# A nanobody interface with a Pseudoalteromonas orphan protein

The starting design is a 112-residue nanobody modelled against a largely helical surface of an orphan protein from Pseudoalteromonas, whose sequence here may represent a single domain. All structures and binding outcomes are computed predictions, not laboratory measurements.

Target sequence: MRILIVAAVIIAAYLGYQHFDNQTRQNAFNTLLETIDVQPINQFELKQSLNTQVEARCQAIGTDETNLEKMEECLNLIHTYQDECELQIFRLAPVEFDNGSEAIDYGKRYQKCVLSNQFAYLVDTKTI

Starting design: EVQLVESGGGLVQAGGSLRLSCVASGITDFSFIMAWYRQPPGNERDWVATIGRIGTDYADSVKGRFTVSRDNAKNTLYLQMNSLEPEDTATYYCWDPMDDIWGQGTLVTVSS

A model of the two together, with the target as the first chain:
């Protein structure tokens, strides 16, 4: 019983930290999208932000669904898709993004591409 | 510009089979990730299957019954659907992530 209680507390603390971290990542990405018209970013910076956002969607499984095994499956699966989706989606993308709606369009396509698998329910196919 | 056209849908009895095709009417690169989605009547669009360079992946509800494939020479994506169930009734779409293009859809109705 004491071992199970200690494990439950540790799991709860980990999930609480992951939830806070996921919210912070999502807020930073939304702020980036709102400021692109004023503060342009290069293609590399956008890709890094999108990878962080996709990982945060997987990490939310651990906090919101309380399922660490499924979260790890999600993280492993998206790493398989990230390189191919990056190559495919950004093949003709501009070097620098100074238009927020264009960056949102690339972000939508990237997230749908990387999550076109058993975790597709994490992405609304009609929105970013 | 690129357009995707799905075909092969229709009415089929439970336990039956259909083969869907998705043909590009423009330049696309089917050697990358392509996907099938479906939208059951009155519901949201659900992921069905993905084919990429390194392999294929399937939704749990269709695994073992559906097979995605492609013929890059013909710019055609296929979905072979076997052992169809009434729950498979939906409009089926193919998706090209590069251009974020969906086809018009092809209706599959599975009667009991």
């Amino acid at each position: 019983m004491r071992i199970l209680i200690v494990a439950a507390v540790i799991i709860a603390a980990y999930l609480g930290y992951q939830h806070f971290d996921n919210q912070t990542r999502q807020n930073a990405f939304n702020t980036l999208l709102e400021t692109i018209d004023v503060q342009p970013i290069n293609q590399f910076e956008l890709k890094q932000s999108l990878n962080t956002q996709v990982e945060a969607r997987c990490q939310a499984i651990g906090t919101d669904e309380t399922n660490l095994e499924k979260m790890e499956e999600c993280l492993n699966l998206i790493h398989t898709y990230q390189d191919e989706c990056e190559l495919q989606i950004f093949r003709l993308a501009p070097v620098e993004f100074d238009n927020g709606s264009e960056a949102i369009d690339y972000g939508k396509r990237y997230q749908k591409c990387v999550l076109s698998n058993q975790f597709a329910y994490l992405v609304d196919t009609k929105t970013i | 510009e690129v357009q995707l056209v799905e075909s092969g849908g229709g009415l089929v009895q439970a336990g039956g089979s259909l083969r869907l095709s998705c043909v590009a009417s423009g330049i696309t690169d089917f050697s990358f990730i392509m996907a099938w989605y479906r939208q059951p009547p009155g519901n949201e669009r659900d992921w069905v299957a993905t084919i990429g360079r390194i392999g294929t992946d399937y939704a749990d509800s269709v695994k073992g019954r559906f097979t995605v494939s492609r013929d890059n020479a013909k710019n055609t994506l296929y979905l072979q659907m076997n052992s169809l169930e009434p729950e498979d009734t939906a409009t089926y779409y193919c998706w090209d992530p590069m251009d974020d293009i969906w086809g018009q859809g092809t209706l599959v109705t599975v009667s009991s």

Numbering is sequential along each chain and follows no antibody scheme. In the binder's first recognition loop, CDR1, Phe32 and Ile33 lie against the target helix bearing Tyr81, Glu84 and Gln88. CDR2 meets target Thr80, Glu84 and Ser116, while CDR3 covers target Arg109, Lys112 and Cys113. Framework residues Tyr37 and Trp47 extend the interface around target Ser116. Each round introduces binder substitutions into the best design so far.

## CDR3 and the neighbouring loops

Round 1 tests Ser31Lys+Ala35Glu. Ser31 grazes target Glu84, and Ala35 has no consistent contact. Predicted binding falls sharply, and the variant cannot be placed reliably. A larger, charged side chain may fit poorly at position 35, but the two effects are not separated.

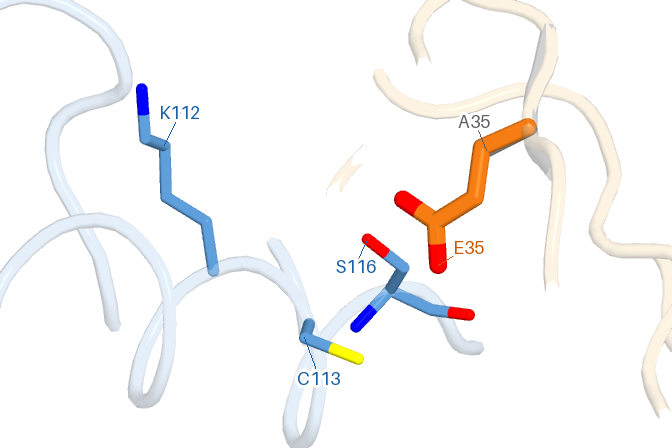
Ala35Glu is overlaid on the earlier pose near target Lys112, Cys113 and Ser116, with the old side chain gray, the new one orange and target residues blue. Throughout, dashed lines are the polar contacts of just the one model drawn; only those that persist from model to model count as bonds in the text.

Round 2 tests Pro97Leu+Asp99Gln. Pro97 rests against target Cys113, while Asp99 brushes target Arg109. The modelled association is far weaker than in the starting design. No dependable pose emerges, possibly because leucine is too bulky at position 97.

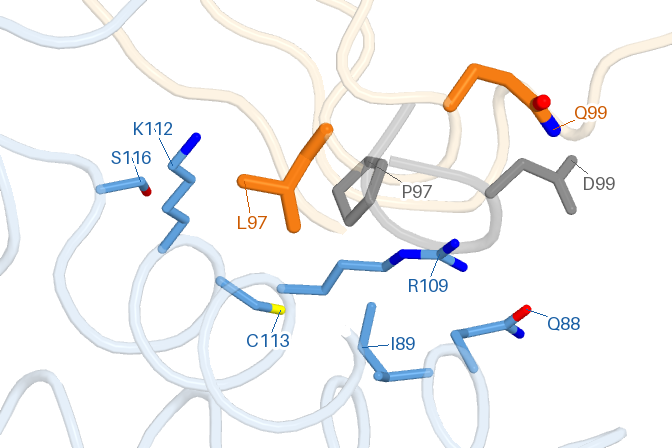
Pro97Leu+Asp99Gln is shown with target Gln88, Arg109 and Cys113.

Round 3 tests Thr50Pro+Asp57Asn+Met98Ile. Thr50 hydrogen-bonds to the backbone of target Ser116, and Asp57 lightly touches the region around target Tyr81. Met98 contacts target Gln88 and Arg91, with a backbone hydrogen bond to target Arg109. Predicted binding is much lower, so the starting design stays. The new contacts are uncertain, although proline lacks the hydroxyl that Thr50 offers the target.

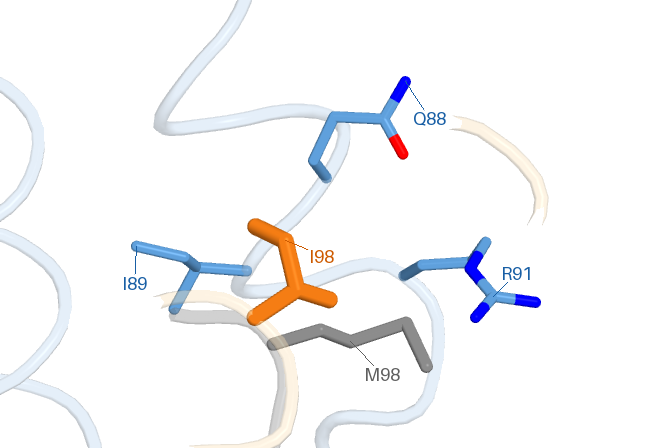
Met98Ile is shown with target Gln88, Ile89 and Arg91.

## Around target Tyr81 and Gln88

Round 4 tests Ile33Leu+Asp57Ile. Ile33 lies against target Tyr81, Glu84 and Cys113, while Asp57 skims target Leu77, Tyr81, Asn117 and Gln118. Predicted binding rises, and both substitutions are carried forward. Leu33 loses the packing against target Glu84 but keeps its other contacts, and Ile57 settles against target Tyr81 and Asn117. A nonpolar side chain plausibly suits the tyrosine ring better than a carboxylate, though neither substitution is tested alone.

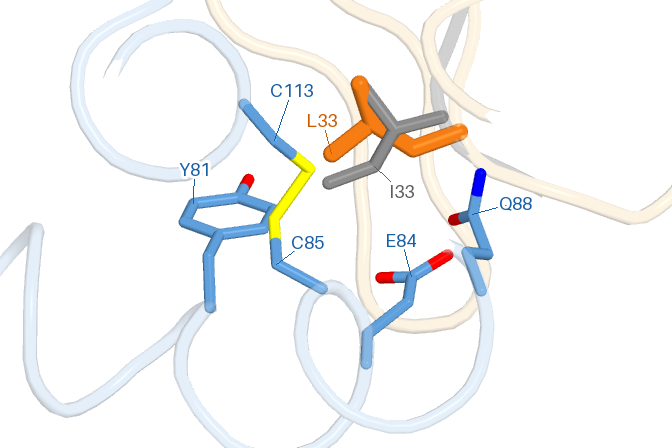
Ile33Leu is shown with target Tyr81, Glu84, Gln88 and Cys113.

Round 5 tests Ile54Arg+Gly55His+Pro97Ser+Asp99Leu. Ile54 contacts target Thr80 and Tyr81, and Gly55 grazes the latter. Pro97 meets target Cys113, and Asp99 brushes target Arg109. The modelled association is far stronger, making this the best design so far.

Arg54 has no lasting contact, but His55 takes over the packing on target Thr80 and Tyr81 and adds a backbone hydrogen bond to that tyrosine. Ser97 stays against target Cys113 and hydrogen-bonds to target Gln88, while Leu99 remains peripheral. Binder Thr50 gains packing on target Tyr81 and Ser116, although binder Trp47 loses a hydrogen bond. Closer seating of CDR2 and a small polar residue at 97 may both contribute.

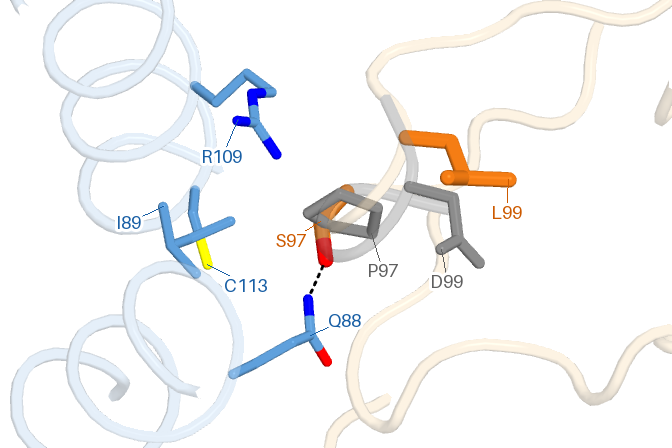
Pro97Ser+Asp99Leu is shown with target Gln88, Arg109 and Cys113.

Round 6 tests Asp29Thr+Phe30Asp+Met98Gln. At this stage Asp29 and Phe30 have no stable contacts, while Met98 touches target Gln88 and makes its backbone hydrogen bond to target Arg109. Predicted binding is higher, and all three substitutions are kept. Thr29 and Asp30 remain unengaged, Gln98 retains only the backbone bond, and binder His55 loses its packing on target Tyr81. These contacts do not explain the gain.

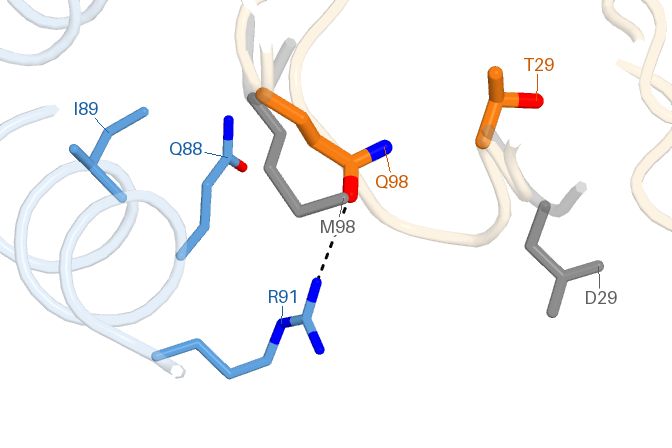
Met98Gln+Asp29Thr is shown with target Gln88, Ile89 and Arg91.

Round 7 tests Ile51Val+Thr56Val, where both original residues only skim target Tyr81. Predicted binding drops steeply, and the round 6 design stays. Neither valine holds a contact. Losing such marginal contacts hardly explains the drop, so one or both positions may instead support the shape of CDR2.

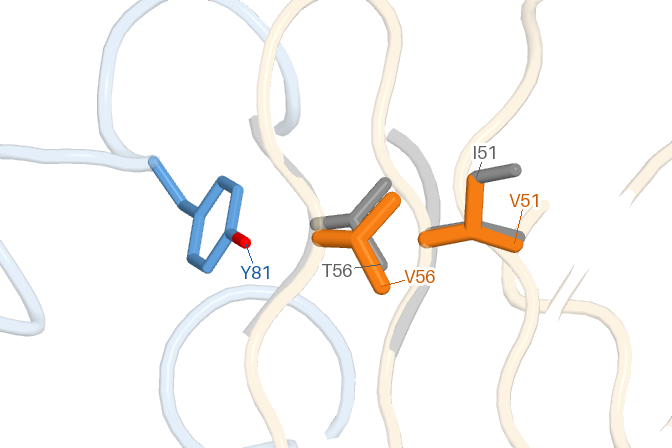
Ile51Val+Thr56Val is shown with target Tyr81.

## From target Arg109 to Ser116

Round 8 tests Trp95Phe+Ser97Thr+Leu99Phe+Asp100Glu. Trp95 lies against target Lys112, Ser97 meets target Cys113, and Leu99 grazes target Arg109. Asp100 contacts both basic residues and forms a salt bridge with the lysine. The modelled association is far weaker than in the best design so far, with no reliable pose. The substitutions broadly preserve chemical character, suggesting that CDR3 also depends on side-chain size.

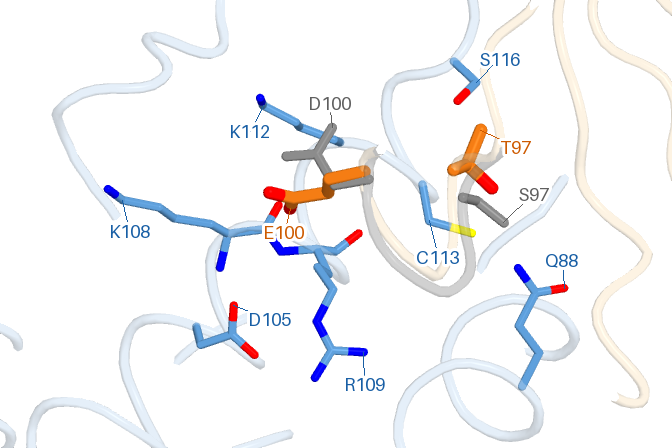
Asp100Glu+Ser97Thr is overlaid on the earlier pose near target Arg109, Lys112 and Cys113.

Round 9 tests Thr50Arg+Leu99Ile. Thr50 bridges target Tyr81 and Ser116 through packing and hydrogen bonds, whereas Leu99 scarcely reaches target Arg109. Predicted binding is much lower, and the placement is uncertain. Arginine may overfill the space at position 50. Together with round 3, this suggests a preference for threonine, although both rounds include other substitutions.

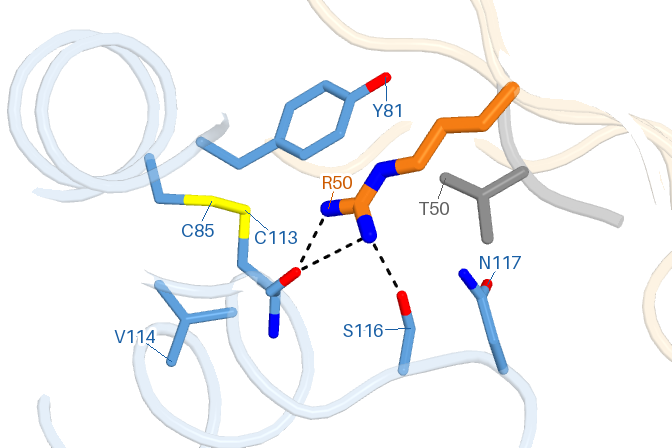
Thr50Arg is shown with target Tyr81, Cys113, Ser116 and Asn117.

Round 10 tests Ser97Ala+Gln98Met. Ser97 touches target Cys113, and the Gln98 backbone bonds to target Arg109. Predicted binding declines sharply, leaving no trustworthy pose. Because earlier designs accommodate Met98, loss of the serine hydroxyl is a plausible cause, but it is not isolated.

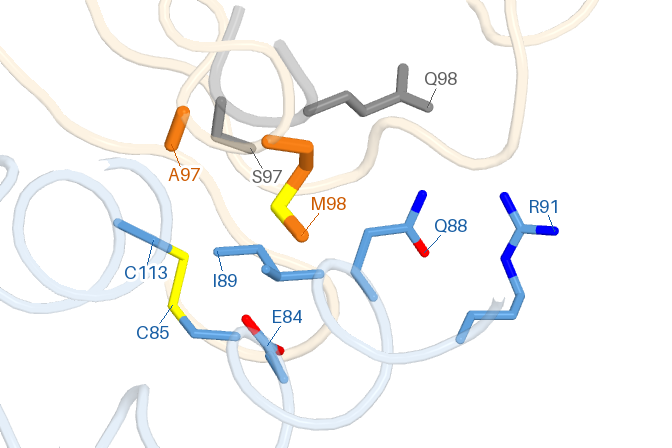
Gln98Met+Ser97Ala is shown with target Gln88, Arg91 and Cys113.

## The helical face and its margins

Round 11 tests Phe32Tyr+Leu33Asp+Gly52Ala+Ile57Val. Phe32 rests on target Gln88, and Leu33 on target Tyr81 and Cys113. Gly52 skims target Tyr81 and Glu84, while Ile57 meets target Tyr81 and Asn117. The modelled association is far weaker, and its geometry is unresolved. Placing a charge in the nonpolar contact at position 33 is one likely cost.

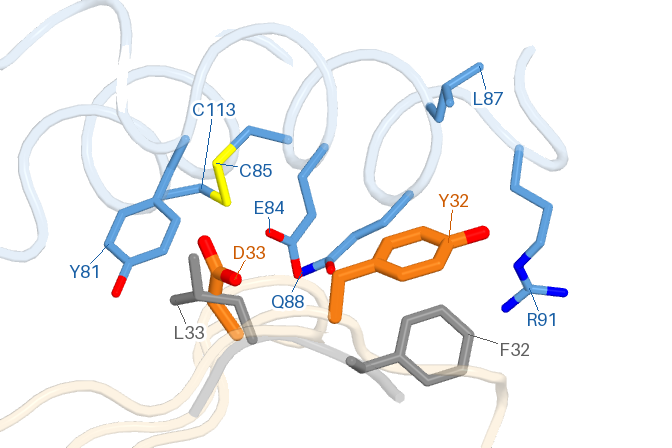
Leu33Asp+Phe32Tyr is overlaid on the earlier pose near target Tyr81, Glu84, Gln88 and Cys113.

Round 12 tests Ile51Thr+Ile57Met. Ile51 grazes target Tyr81, and Ile57 lies against target Tyr81 and Asn117. Predicted binding is lower, so neither substitution is kept. Met57 preserves both contacts, but Thr51 has none, and binder Thr50 and His55 lose their backbone hydrogen bonds to target Tyr81. A shifted CDR2 may outweigh gains elsewhere, including a hydrogen bond from binder Tyr37 to target Ser116.

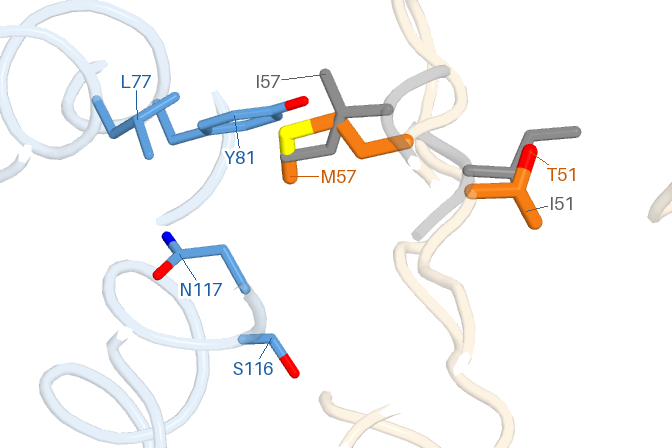
Ile57Met+Ile51Thr is shown with target Leu77, Tyr81 and Asn117.

Round 13 tests Leu33Trp+Arg53Phe+Leu99Phe+Asp100Ser. Leu33 contacts target Tyr81 and Cys113, and Arg53 packs against target Glu84 with a backbone hydrogen bond. Leu99 brushes target Arg109, and Asp100 pairs with target Lys112. Predicted binding falls steeply, with no credible placement. Crowding by tryptophan and removal of the salt-bridging carboxylate could each contribute.

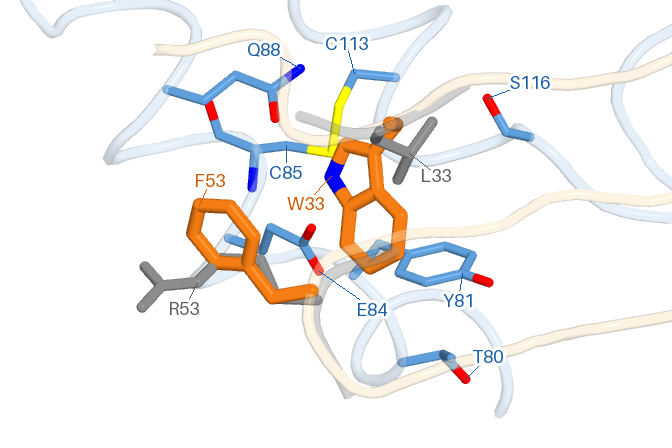
Leu33Trp+Arg53Phe is overlaid on the earlier pose near target Tyr81, Glu84 and Cys113.

Round 14 tests Phe32Gly+Leu33Phe+Leu99Phe+Asp100Thr. The original CDR1 pair covers target Gln88, Tyr81 and Cys113, while the CDR3 pair faces target Arg109 and Lys112. The modelled association is far weaker, and no pose is well defined. Lost packing at 32, added bulk at 33 and lost charge at 100 are all possible causes.

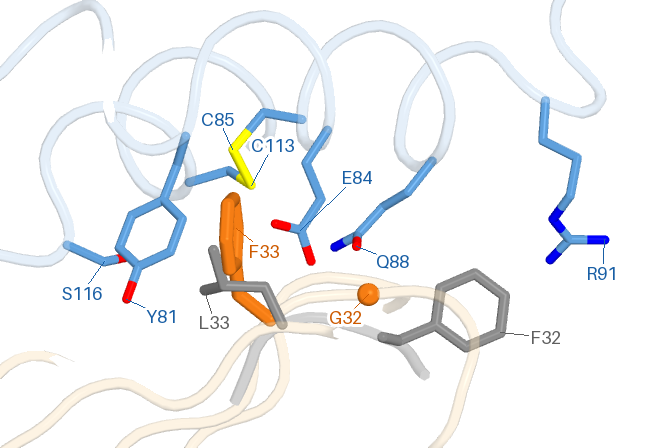
Leu33Phe+Phe32Gly is overlaid on the earlier pose near target Tyr81, Gln88 and Cys113.

Round 15 tests His55Phe+Ser97Val+Gln98Asp. His55 engages target Thr80 and Tyr81, Ser97 meets target Cys113, and the Gln98 backbone bonds to target Arg109. Predicted binding is much lower. Yet Phe55 contacts target Thr80, Tyr81 and Glu84, Val97 reaches target Cys113 and Ser116, and Asp98 forms salt bridges with target Arg91 and Arg109. Meanwhile, binder Leu33, Tyr37 and Trp47 lose packing on target Cys113, Ala120 and Ser116, respectively. The added contacts may come at the expense of overall fit.

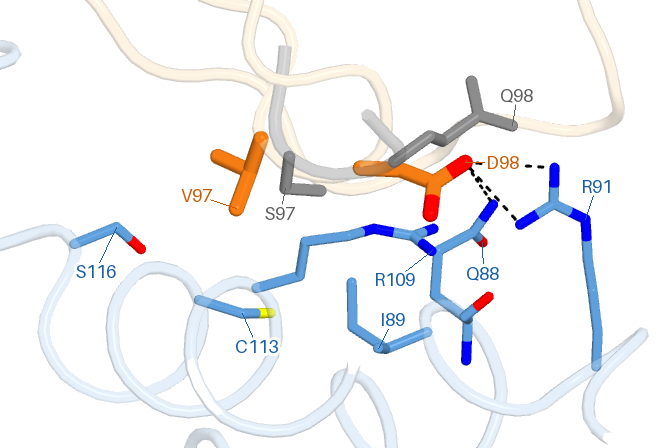
Gln98Asp+Ser97Val is shown with target Arg91, Arg109, Cys113 and Ser116.

Round 16 tests Phe32His+Leu33Tyr. Phe32 lies on target Gln88, and Leu33 on target Tyr81 and Cys113. Predicted binding drops sharply, and the contacts cannot be assigned. As in rounds 13 and 14, an aromatic ring may be too large at position 33, although it is never the only change.

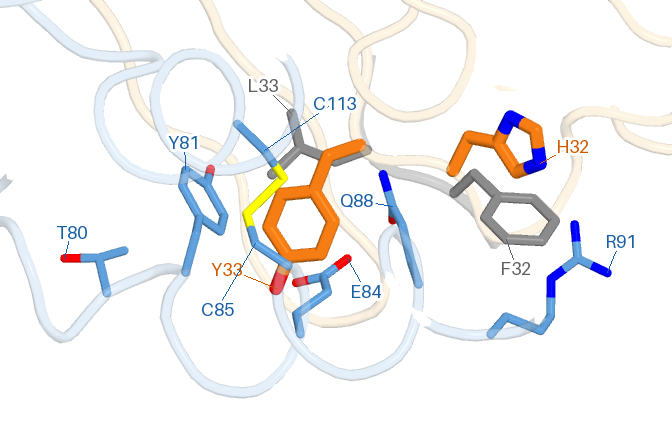
Leu33Tyr+Phe32His is overlaid on the earlier pose near target Tyr81, Gln88 and Cys113.

## The whole interface

The best design overall comes from round 6 and is predicted to bind far better than the start. It carries Asp29Thr+Phe30Asp+Ile33Leu in CDR1, Ile54Arg+Gly55His+Asp57Ile in CDR2, and Pro97Ser+Met98Gln+Asp99Leu in CDR3.

Final design: EVQLVESGGGLVQAGGSLRLSCVASGITTDSFLMAWYRQPPGNERDWVATIGRRHTIYADSVKGRFTVSRDNAKNTLYLQMNSLEPEDTATYYCWDSQLDIWGQGTLVTVSS

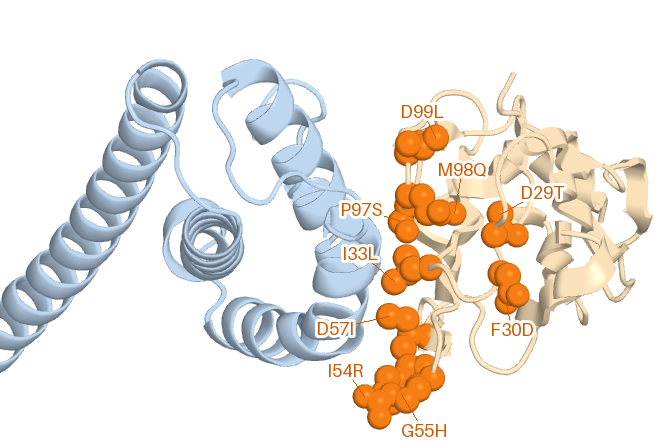
The final complex shows the target in pale blue and the binder in pale orange, with side chains that differ from the start as orange spheres.

The predictions favor a binder that surrounds target Tyr81 with aliphatic Leu33 and Ile57, a compact Thr50 that also bonds to target Ser116, and His55 beside target Thr80. In CDR3, they favor small, polar Ser97 at target Cys113, neutral Gln98, and aromatic Trp95 with acidic Asp100 against target Lys112. Binder Phe32 and Arg53 hold target Gln88 and Glu84, while framework aromatics Tyr37 and Trp47 cover the target segment from Ser116 to Ala120.

Because every round combines substitutions, these preferences remain inferences. The predictions argue against aspartate or aromatic residues at binder position 33, proline or arginine at 50, larger side chains at 97, and replacement of Asp100. They also favor retaining binder Ile51 and Thr56 despite their marginal contacts, and preserving the existing packing over adding salt bridges.